# Shaping an antibody Fv against a DUF1488 protein

The target is a DUF1488 domain-containing protein from Methylobacterium.

Target sequence: MPMRLSGEEPRLDEGAAGCLTFTITDGHILVPCRVGHAALQDAFGPPGGNAMTIFRAHRDAVVDGAIRRYERSGAEGGVVTLTAADLTP

Starting Fv, numbered sequentially along each chain: VH: QVQLQESGPGLVEPSGTLSLTCAVSGGSLRKGDVLTWVRQTPGTGLEWIGEIDTDGMTLYNPSLKSRVTISVDKSKNQFSLKLSSVIAADTAAYYCARLTYKPGFDSYWGQGTLVTVSS VL: DIQMTQSPSSLSASVGDRVSITCRASQNIGNNYNWYQQKPGKAPKLLINALSKLASGVPSRVSGSGSGTDFTLTISSLQSEDFATYYCQQGHSDVTTFGQGTKVEIK

In silico complex, binder last:
């Protein structure tokens, strides 16, 4: 199966301040991902919007960015960490 | 120029439902916009009630979640707030805001409307 | 839940003074905070986005700094239009919260 969001809502990352976590999967492995609120706001905005709302409004772009980053570089340290540049093609 | 205007009853009886509409003029609601309700009292300052995107996905303040509904109607360029089972502590100035993705990342606020919960 | 605690709750200052307002988050939120200004009878106005980015039309005498849990709004030379109440805000988690506000009054 192609990589896709595992279906869980993103969560606050207890281990990386200012980040939301989510998971992508190909049906065999689960790949943890994280994206910072600053990266979401830099890529999408808007100022004052909640990070969860921004993530959900741009879910496809975030997930596509995670997949591209994973396919390019794998999961360094076991987690795919997204930057603002990763969120735009 | 984009403008926001709150409307709705200014007086609500205890246990009733507070119902407000925010009308947006001067521009259409667009994908990626965040549509927000905030209230304010002198005693509590600014309190975020919740927000909704133009696809209808909501996020609510947990302290209000059981009583709050926010909805959006893109065809009318409006979004709304309902707060059920109101009590005196819900007396506040209520503001709507549109937080826009592009162009230029901006926020637009209504002037606010006072809602009083009183018998 | 992430609480935002501002200090001071109020201050008195004169035109030309340098003022600073601090905000502390109950947990580390990185750089994900905003500052708002509000004048009586008006809606809040965004001043600073994402730590230190000034909103459109905000003068350069206004600045933001900090990281992690401690954030500061500074006005380097107070002007008459700066007498207002200031709020910090975070929207990092699934709950958006504001600080309780800091009123800046003319001395």
């Amino acid at each position: 199966m192609p990589m896709r969001l595992s279906g869980e809502e993103p969560r606050l990352d207890e281990g990386a301040a200012g980040c939301l976590t989510f998971t992508i999967t190909d049906g065999h492995i689960l790949v943890p991902c994280r994206v910072g609120h600053a990266a979401l706001q830099d890529a999408f905005g808007p100022p004052g919007g909640n990070a969860m709302t921004i993530f959900r409004a741009h879910r496809d772009a975030v997930v596509d960015g995670a997949i591209r980053r994973y396919e390019r570089s794998g999961a360094e340290g076991g987690v795919v960490t997204l930057t603002a540049a990763d969120l735009t093609p | 120029q984009v403008q926001l205007q709150e409307s709705g009853p200014g007086l609500v009886e205890p246990s009733g439902t507070l119902s407000l509409t925010c009308a947006v003029s001067g521009g259409s609601l667009r994908k990626g916009d965040v549509l927000t309700w905030v209230r304010q009292t002198p005693g509590t300052g600014l309190e975020w009630i919740g927000e909704i995107d133009t696809d209808g996905m909501t996020l609510y303040n947990p302290s209000l979640k059981s009583r709050v509904t926010i909805s959006v109607d893109k065809s009318k360029n409006q979004f709304s707030l309902k707060l059920s089972s109101v009590i005196a502590a819900d007396t506040a100035a209520y503001y709507c805001a549109r937080l826009t993705y592009k162009p230029g990342f901006d926020s637009y606020w209504g002037q606010g409307t006072l809602v009083t919960v009183s018998s | 839940d992430i609480q935002m605690t501002q200090s001071p709750s109020s201050l008195s200052a004169s035109v030309g003074d340098r003022v600073s307002i601090t905000c502390r988050a109950s947990q580390n939120i990185g750089n994900n905070y905003n500052w708002y200004q509000q004048k009586p009878g008006k809606a809040p106005k965004l001043l600073i986005n994402a730590l230190s980015k000034l909103a459109s039309g905000v003068p350069s005498r206004v600045s933001g700094s900090g990281s992690g849990t401690d954030f500061t709004l500074t006005i380097s030379s107070l002007q008459s239009e700066d007498f207002a109440t200031y709020y910090c805000q975070q929207g990092h988690s699934d709950v958006t919260t504001f600080g309780q506000g800091t009123k800046v009054e003319i001395k």

Every structure and binding outcome here comes from computation, not experiment.

## The light-chain loops

Step 1. Could light-chain Ile29His cost the binder some of its grip on the target?

Prediction: No, the grip stays about as before. In CDR-L1, isoleucine and histidine both only graze target Gly18. The backbone of light-chain Gly91 gains a hydrogen bond to target Asn50, to no evident benefit. The starting design remains the parent sequence, the one on which the next change is made.

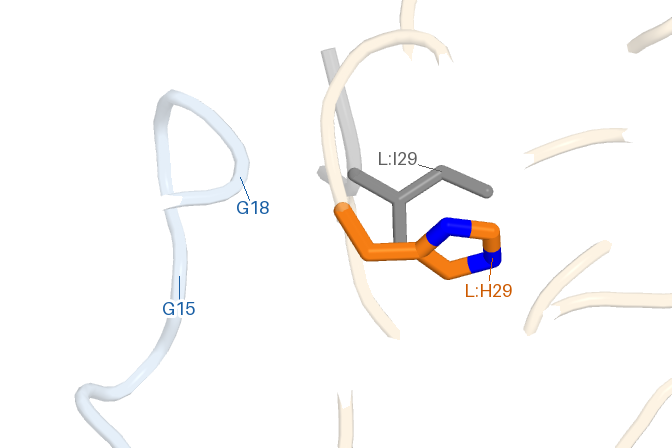
Light-chain Ile29His, with the old side chain gray, the new one orange, and target Gly15 and Gly18 blue. These views use one predicted model apiece and draw its polar contacts as dashes; the description keeps to bonds found in a majority of the models.

Step 2. Tighter or looser binding after light-chain Asp94Glu?

Prediction: Neither, really. This CDR-L3 aspartate brushes target Asn50 and Met52. Glutamate keeps the charge and, being one carbon longer, rests against Met52. That contact seems to add little, and the change is dropped.

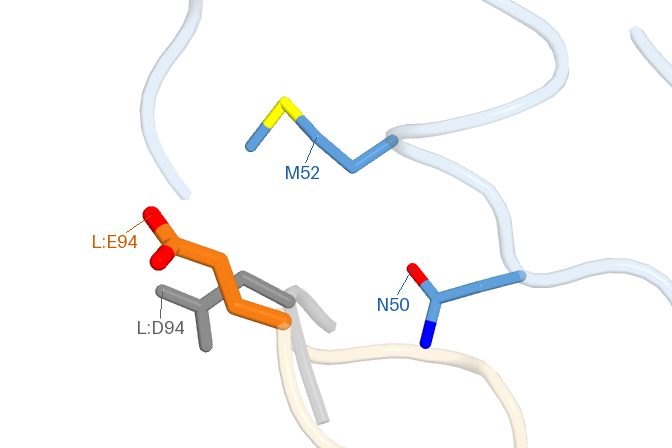
Light-chain Asp94Glu beside target Asn50 and Met52.

Step 3. Does the light-chain Asp94Trp variant still hold onto the target as well as before?

Prediction: No, it holds on less well. Tryptophan also lies against target Met52, but heavy-chain Leu59 loses its own contact with that methionine. Since glutamate is tolerated, the bulky ring or the missing charge may be responsible. Asp94 stays.

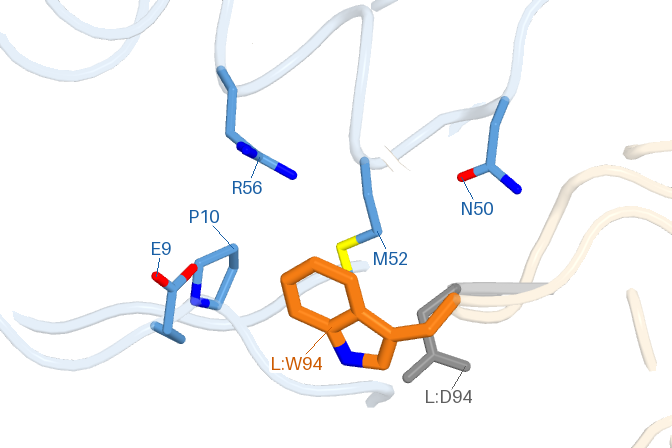
Light-chain Asp94Trp with target Glu9, Pro10, Asn50, Met52 and Arg56.

Step 4. Can I order light-chain Gly91Leu without worrying about losing binding?

Prediction: Yes, binding should improve. The CDR-L3 glycine makes a backbone-to-backbone hydrogen bond with target Ala51. Leucine instead bonds through its backbone to target His37 and nestles against His37 and Gly48, plausibly filling space that glycine leaves empty.

Light-chain Leu51 also gains contact with target His37, Ala38 and Gln41. These gains apparently outweigh the packing lost between heavy-chain Leu59 and target Met52, light-chain Leu46 and target Pro47, and light-chain His92 and target Gly18. The change joins the parent sequence.

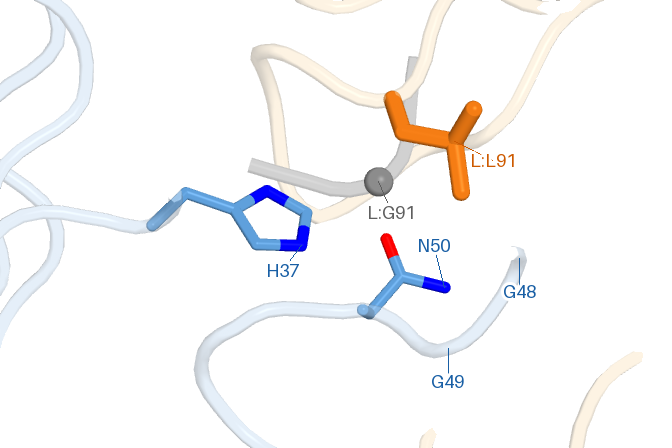
Light-chain Gly91Leu with target His37, Gly48, Gly49 and Asn50.

Step 5. What happens to affinity when light-chain Leu51Phe is introduced?

Prediction: Affinity falls sharply. Leucine in CDR-L2 covers His37, Ala38 and Gln41 on a target helix, whereas phenylalanine keeps only Ala38. A flat, rigid ring probably fits this surface less well than a branched side chain. Light-chain Leu91 picks up target Gly49, but that does not compensate, and Leu51 stays.

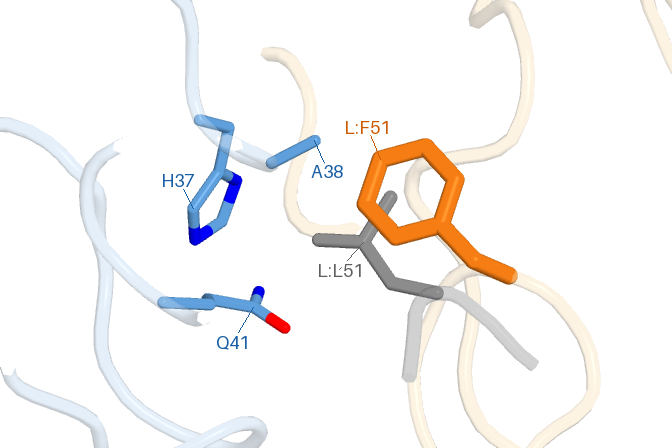
Light-chain Leu51Phe beside target His37, Ala38 and Gln41.

Step 6. Does the binder, now carrying light-chain Leu91, bind the target better with light-chain Ile29His?

Prediction: Yes, better. Isoleucine has no consistent target contact here, while histidine skims target Ala17 and Gly18. More happens elsewhere: heavy-chain Leu59 regains target Met52, light-chain Lys53 forms a salt bridge with target Asp42, and the backbones of light-chain Ser93 and target Ala51 share a hydrogen bond. Packing is lost between heavy-chain Glu51 and target Thr53, and between light-chain Leu51 and target His37 and Ala38.

The benefit looks indirect, and since the same change is neutral in step 1, it may depend on Leu91. His29 enters the parent sequence.

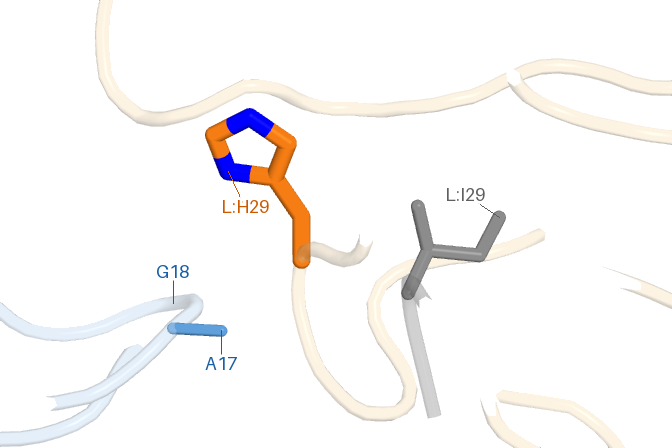
Light-chain Ile29His near target Ala17 and Gly18.

## Around target Gly48 to Ala57

Step 7. Could light-chain Gln89Tyr cost the binder some of its grip?

Prediction: Yes, the grip loosens. Glutamine at the base of CDR-L3 hardly reaches target Gly48. Tyrosine presses against it, and the backbone of light-chain Val95 gains a hydrogen bond to target Asn50. These added contacts do not explain the decline. Gln89 stays.

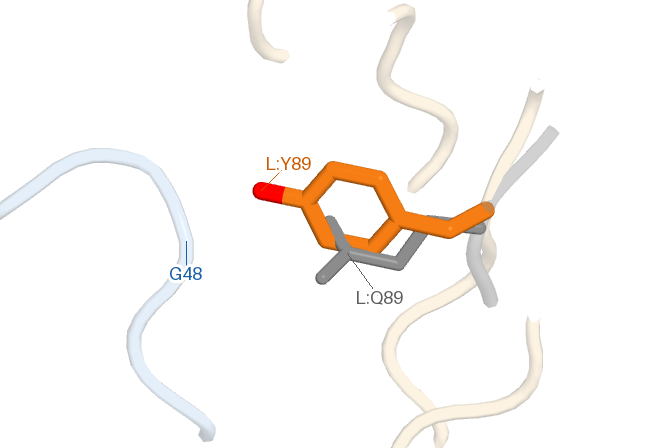
Light-chain Gln89Tyr beside target Gly48.

Step 8. Tighter or looser binding after light-chain Thr96Tyr?

Prediction: Much looser. This CDR-L3 threonine hydrogen-bonds to target Asn50. With tyrosine, the complex cannot be modelled reliably, so its contacts are unknown. Both residues carry a hydroxyl, but tyrosine holds it beyond a large ring, perhaps too far out for the same bond. Thr96 stays.

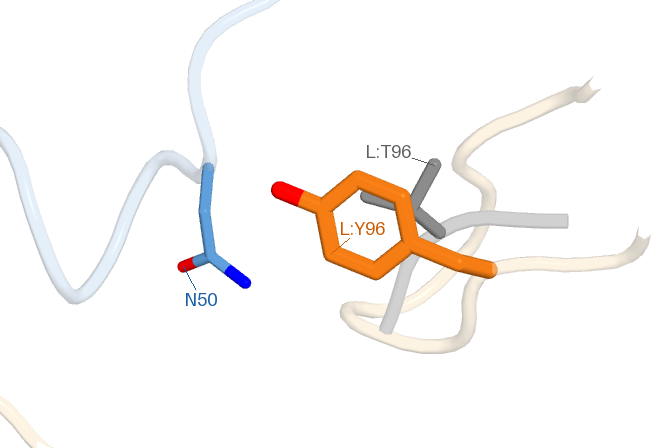
Light-chain Thr96Tyr with target Asn50.

Step 9. Does the heavy-chain Asp53Leu variant still hold onto the target as well as before?

Prediction: No, it holds on far less well. The CDR-H2 aspartate lightly touches target Thr53, Arg56 and Ala57, and leucine sits closely against them. Other contacts shift: heavy-chain Glu51 regains packing with target Thr53 and light-chain Leu91 bonds to target His37, but heavy-chain Val34 leaves target Gly49 and light-chain Asn49 loses its hydrogen bond to target Gln41. A small, negative side chain near the positive target Arg56 may matter more than added packing. Asp53 stays.

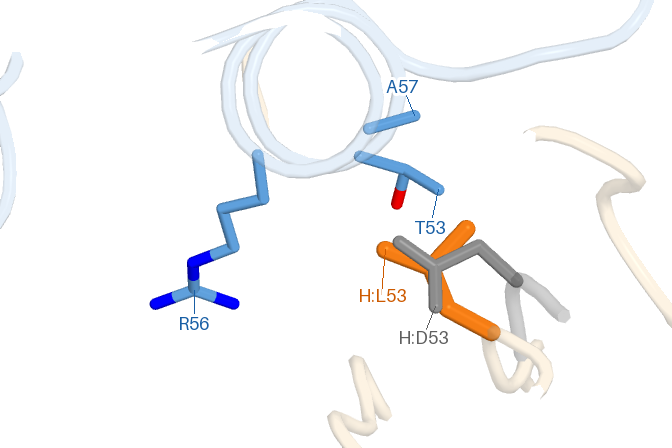
Heavy-chain Asp53Leu beside target Thr53, Arg56 and Ala57.

Step 10. Can I order light-chain Val95Leu without worrying about losing binding?

Prediction: Yes, binding should hold steady. Valine in CDR-L3 grazes target Asn50, and leucine hydrogen-bonds to it through the backbone. The larger side chain seems to offer nothing of its own, and the parent sequence keeps valine.

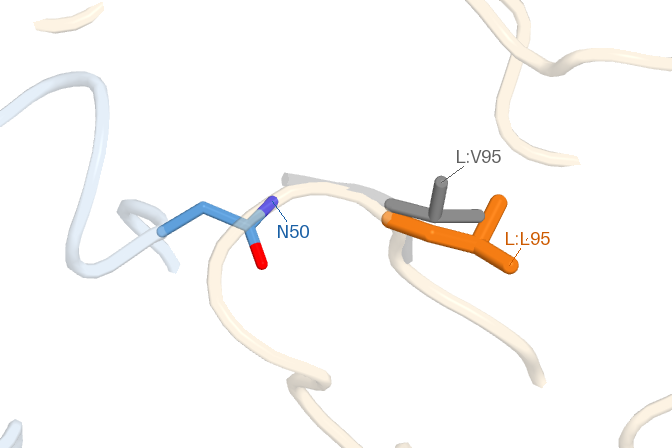
Light-chain Val95Leu near target Asn50.

Step 11. What happens to affinity when heavy-chain Thr58Ala is introduced?

Prediction: Affinity holds steady. This CDR-H2 position hydrogen-bonds to target Arg56 through its backbone, and alanine does the same, which probably explains the tolerance. The change is not carried forward.

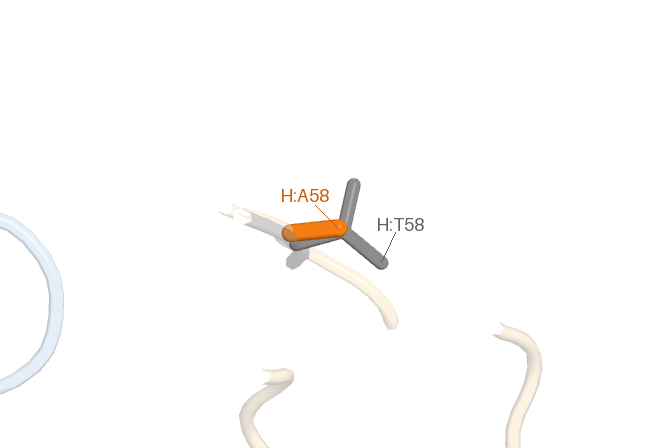
Heavy-chain Thr58Ala, with no target residue near enough to draw.

Step 12. Does the binder bind the target better with heavy-chain Glu51Thr?

Prediction: No, far worse. The CDR-H2 glutamate lies against target Asn50 and hydrogen-bonds to its backbone, its side chain and target Thr53. The threonine variant yields no trustworthy arrangement of the complex. A short, neutral side chain is unlikely to span that polar network. Glu51 stays.

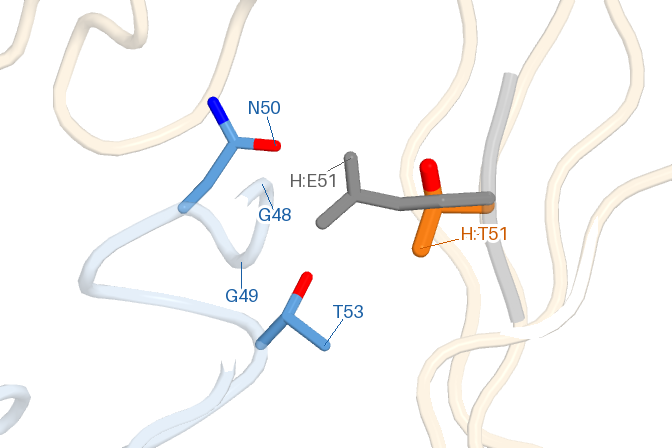
Heavy-chain Glu51Thr with target Gly48, Gly49, Asn50 and Thr53.

## CDR-H3 and the surrounding loops

Step 13. Could heavy-chain Thr100Asp cost the binder some of its grip?

Prediction: Yes, the grip loosens. Threonine in CDR-H3 brushes target Pro46 and Pro47, and aspartate only Pro46. Heavy-chain Tyr101 trades target Gly45 for His58, while heavy-chain Phe105 picks up Gly45. The cost may come from placing a charge beside prolines, which cannot donate hydrogen bonds to it. Thr100 stays.

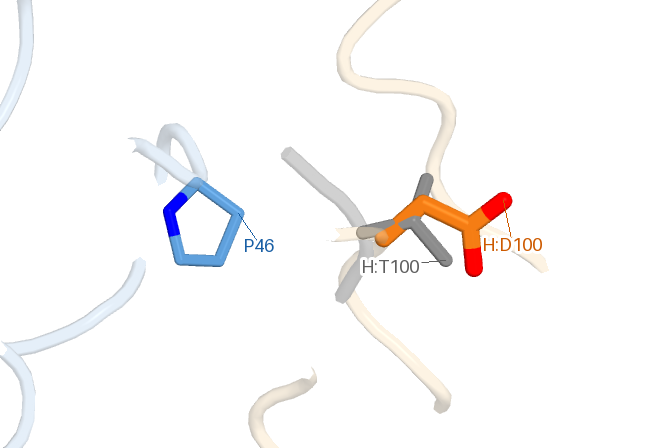
Heavy-chain Thr100Asp near target Pro46.

Step 14. Tighter or looser binding after light-chain Asn32Phe?

Prediction: Neither, really. The CDR-L1 asparagine rests on target His37 and hydrogen-bonds to it. Phenylalanine gives up the bond but spreads over target His37, Ala38 and Gln41, apparently an even trade. The parent sequence keeps asparagine.

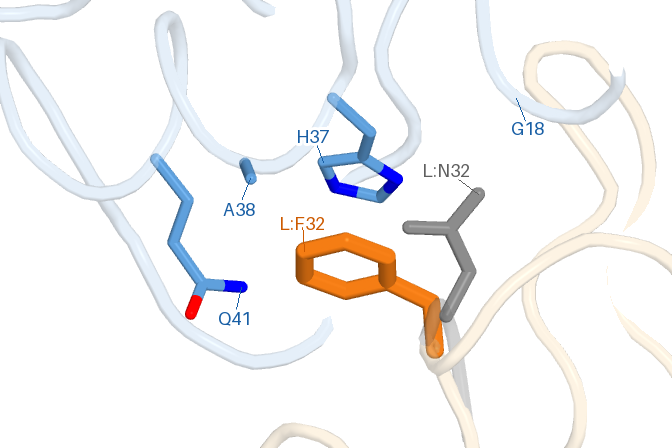
Light-chain Asn32Phe with target Gly18, His37, Ala38 and Gln41.

Step 15. Does the heavy-chain Asp53Gln variant still hold onto the target as well as before?

Prediction: No, it holds on much less well. There is no dependable model to compare with aspartate's glancing contacts at target Thr53, Arg56 and Ala57. Glutamine is polar but, like leucine, larger and uncharged, which suggests that aspartate's charge, size or both are needed. Asp53 stays.

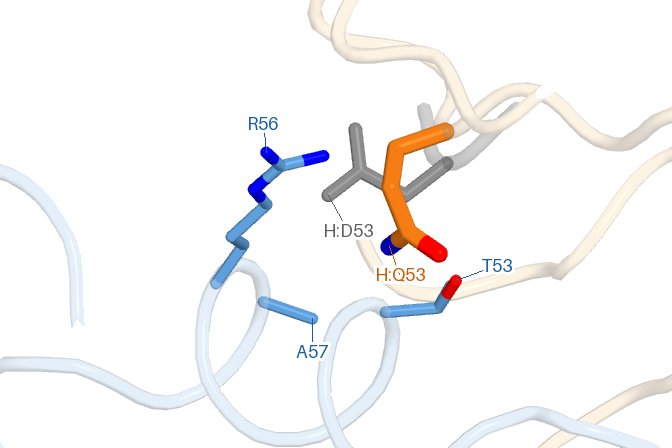
Heavy-chain Asp53Gln with target Thr53, Arg56 and Ala57.

Step 16. Can I order heavy-chain Phe105Pro without worrying about losing binding?

Prediction: Yes, binding should improve. The CDR-H3 phenylalanine leans on target Pro47, whereas proline makes no lasting target contact. Heavy-chain Asp106 takes over at Pro47, and heavy-chain Tyr101 leaves target Phe44 and Gly45. Contacts alone do not explain the gain, though proline restricts the backbone and may favor a useful loop shape. The change joins the parent sequence.

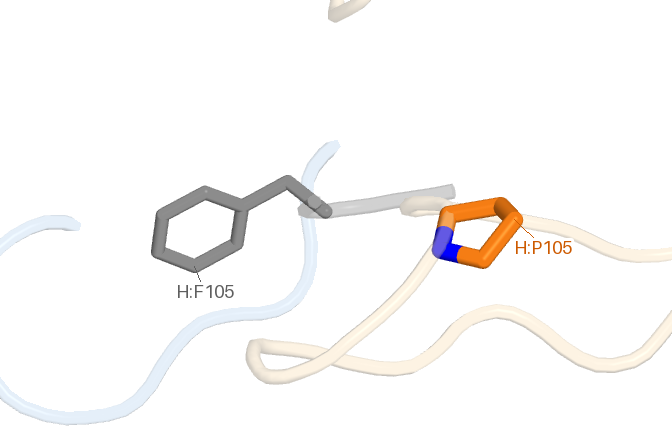
Heavy-chain Phe105Pro, with the old binder laid onto the new pose and no target residue near enough to draw.

## The whole interface

The best design combines light-chain Ile29His and Gly91Leu with heavy-chain Phe105Pro, and is predicted to bind far better than the starting Fv.

Final sequence: VH: QVQLQESGPGLVEPSGTLSLTCAVSGGSLRKGDVLTWVRQTPGTGLEWIGEIDTDGMTLYNPSLKSRVTISVDKSKNQFSLKLSSVIAADTAAYYCARLTYKPGPDSYWGQGTLVTVSS VL: DIQMTQSPSSLSASVGDRVSITCRASQNHGNNYNWYQQKPGKAPKLLINALSKLASGVPSRVSGSGSGTDFTLTISSLQSEDFATYYCQQLHSDVTTFGQGTKVEIK

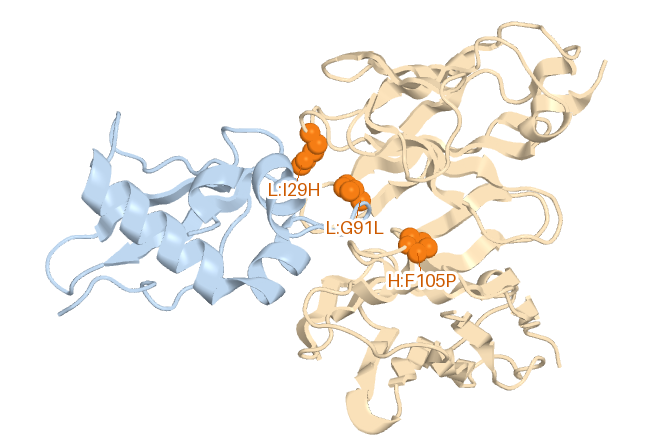
The final complex, with the target pale blue, the binder pale orange and the changed side chains as orange spheres.

The predictions favor a polar network around target Asn50, supplied by the long acidic side chain of heavy-chain Glu51, the compact light-chain Thr96 and the backbone of light-chain Ser93. Near target Arg56, they favor the small, negative heavy-chain Asp53. Light-chain Lys53 pairs with target Asp42, and light-chain Asn49 with target Gln41, though neither is varied here.

Aliphatic side chains provide much of the modelled packing: light-chain Leu91 against target His37 and Gly48, and heavy-chain Val34, Met57, Leu59 and Leu99 along the target stretch from Pro46 to Arg56. With Leu91 present, light-chain His29 and heavy-chain Pro105 appear to help indirectly.

The predictions tolerate phenylalanine at light-chain position 32, but disfavor the aromatics tried at light-chain positions 51, 89, 94 and 96. They also favor keeping aspartate out of heavy-chain position 100 and leaving the acids at heavy-chain positions 51 and 53 intact.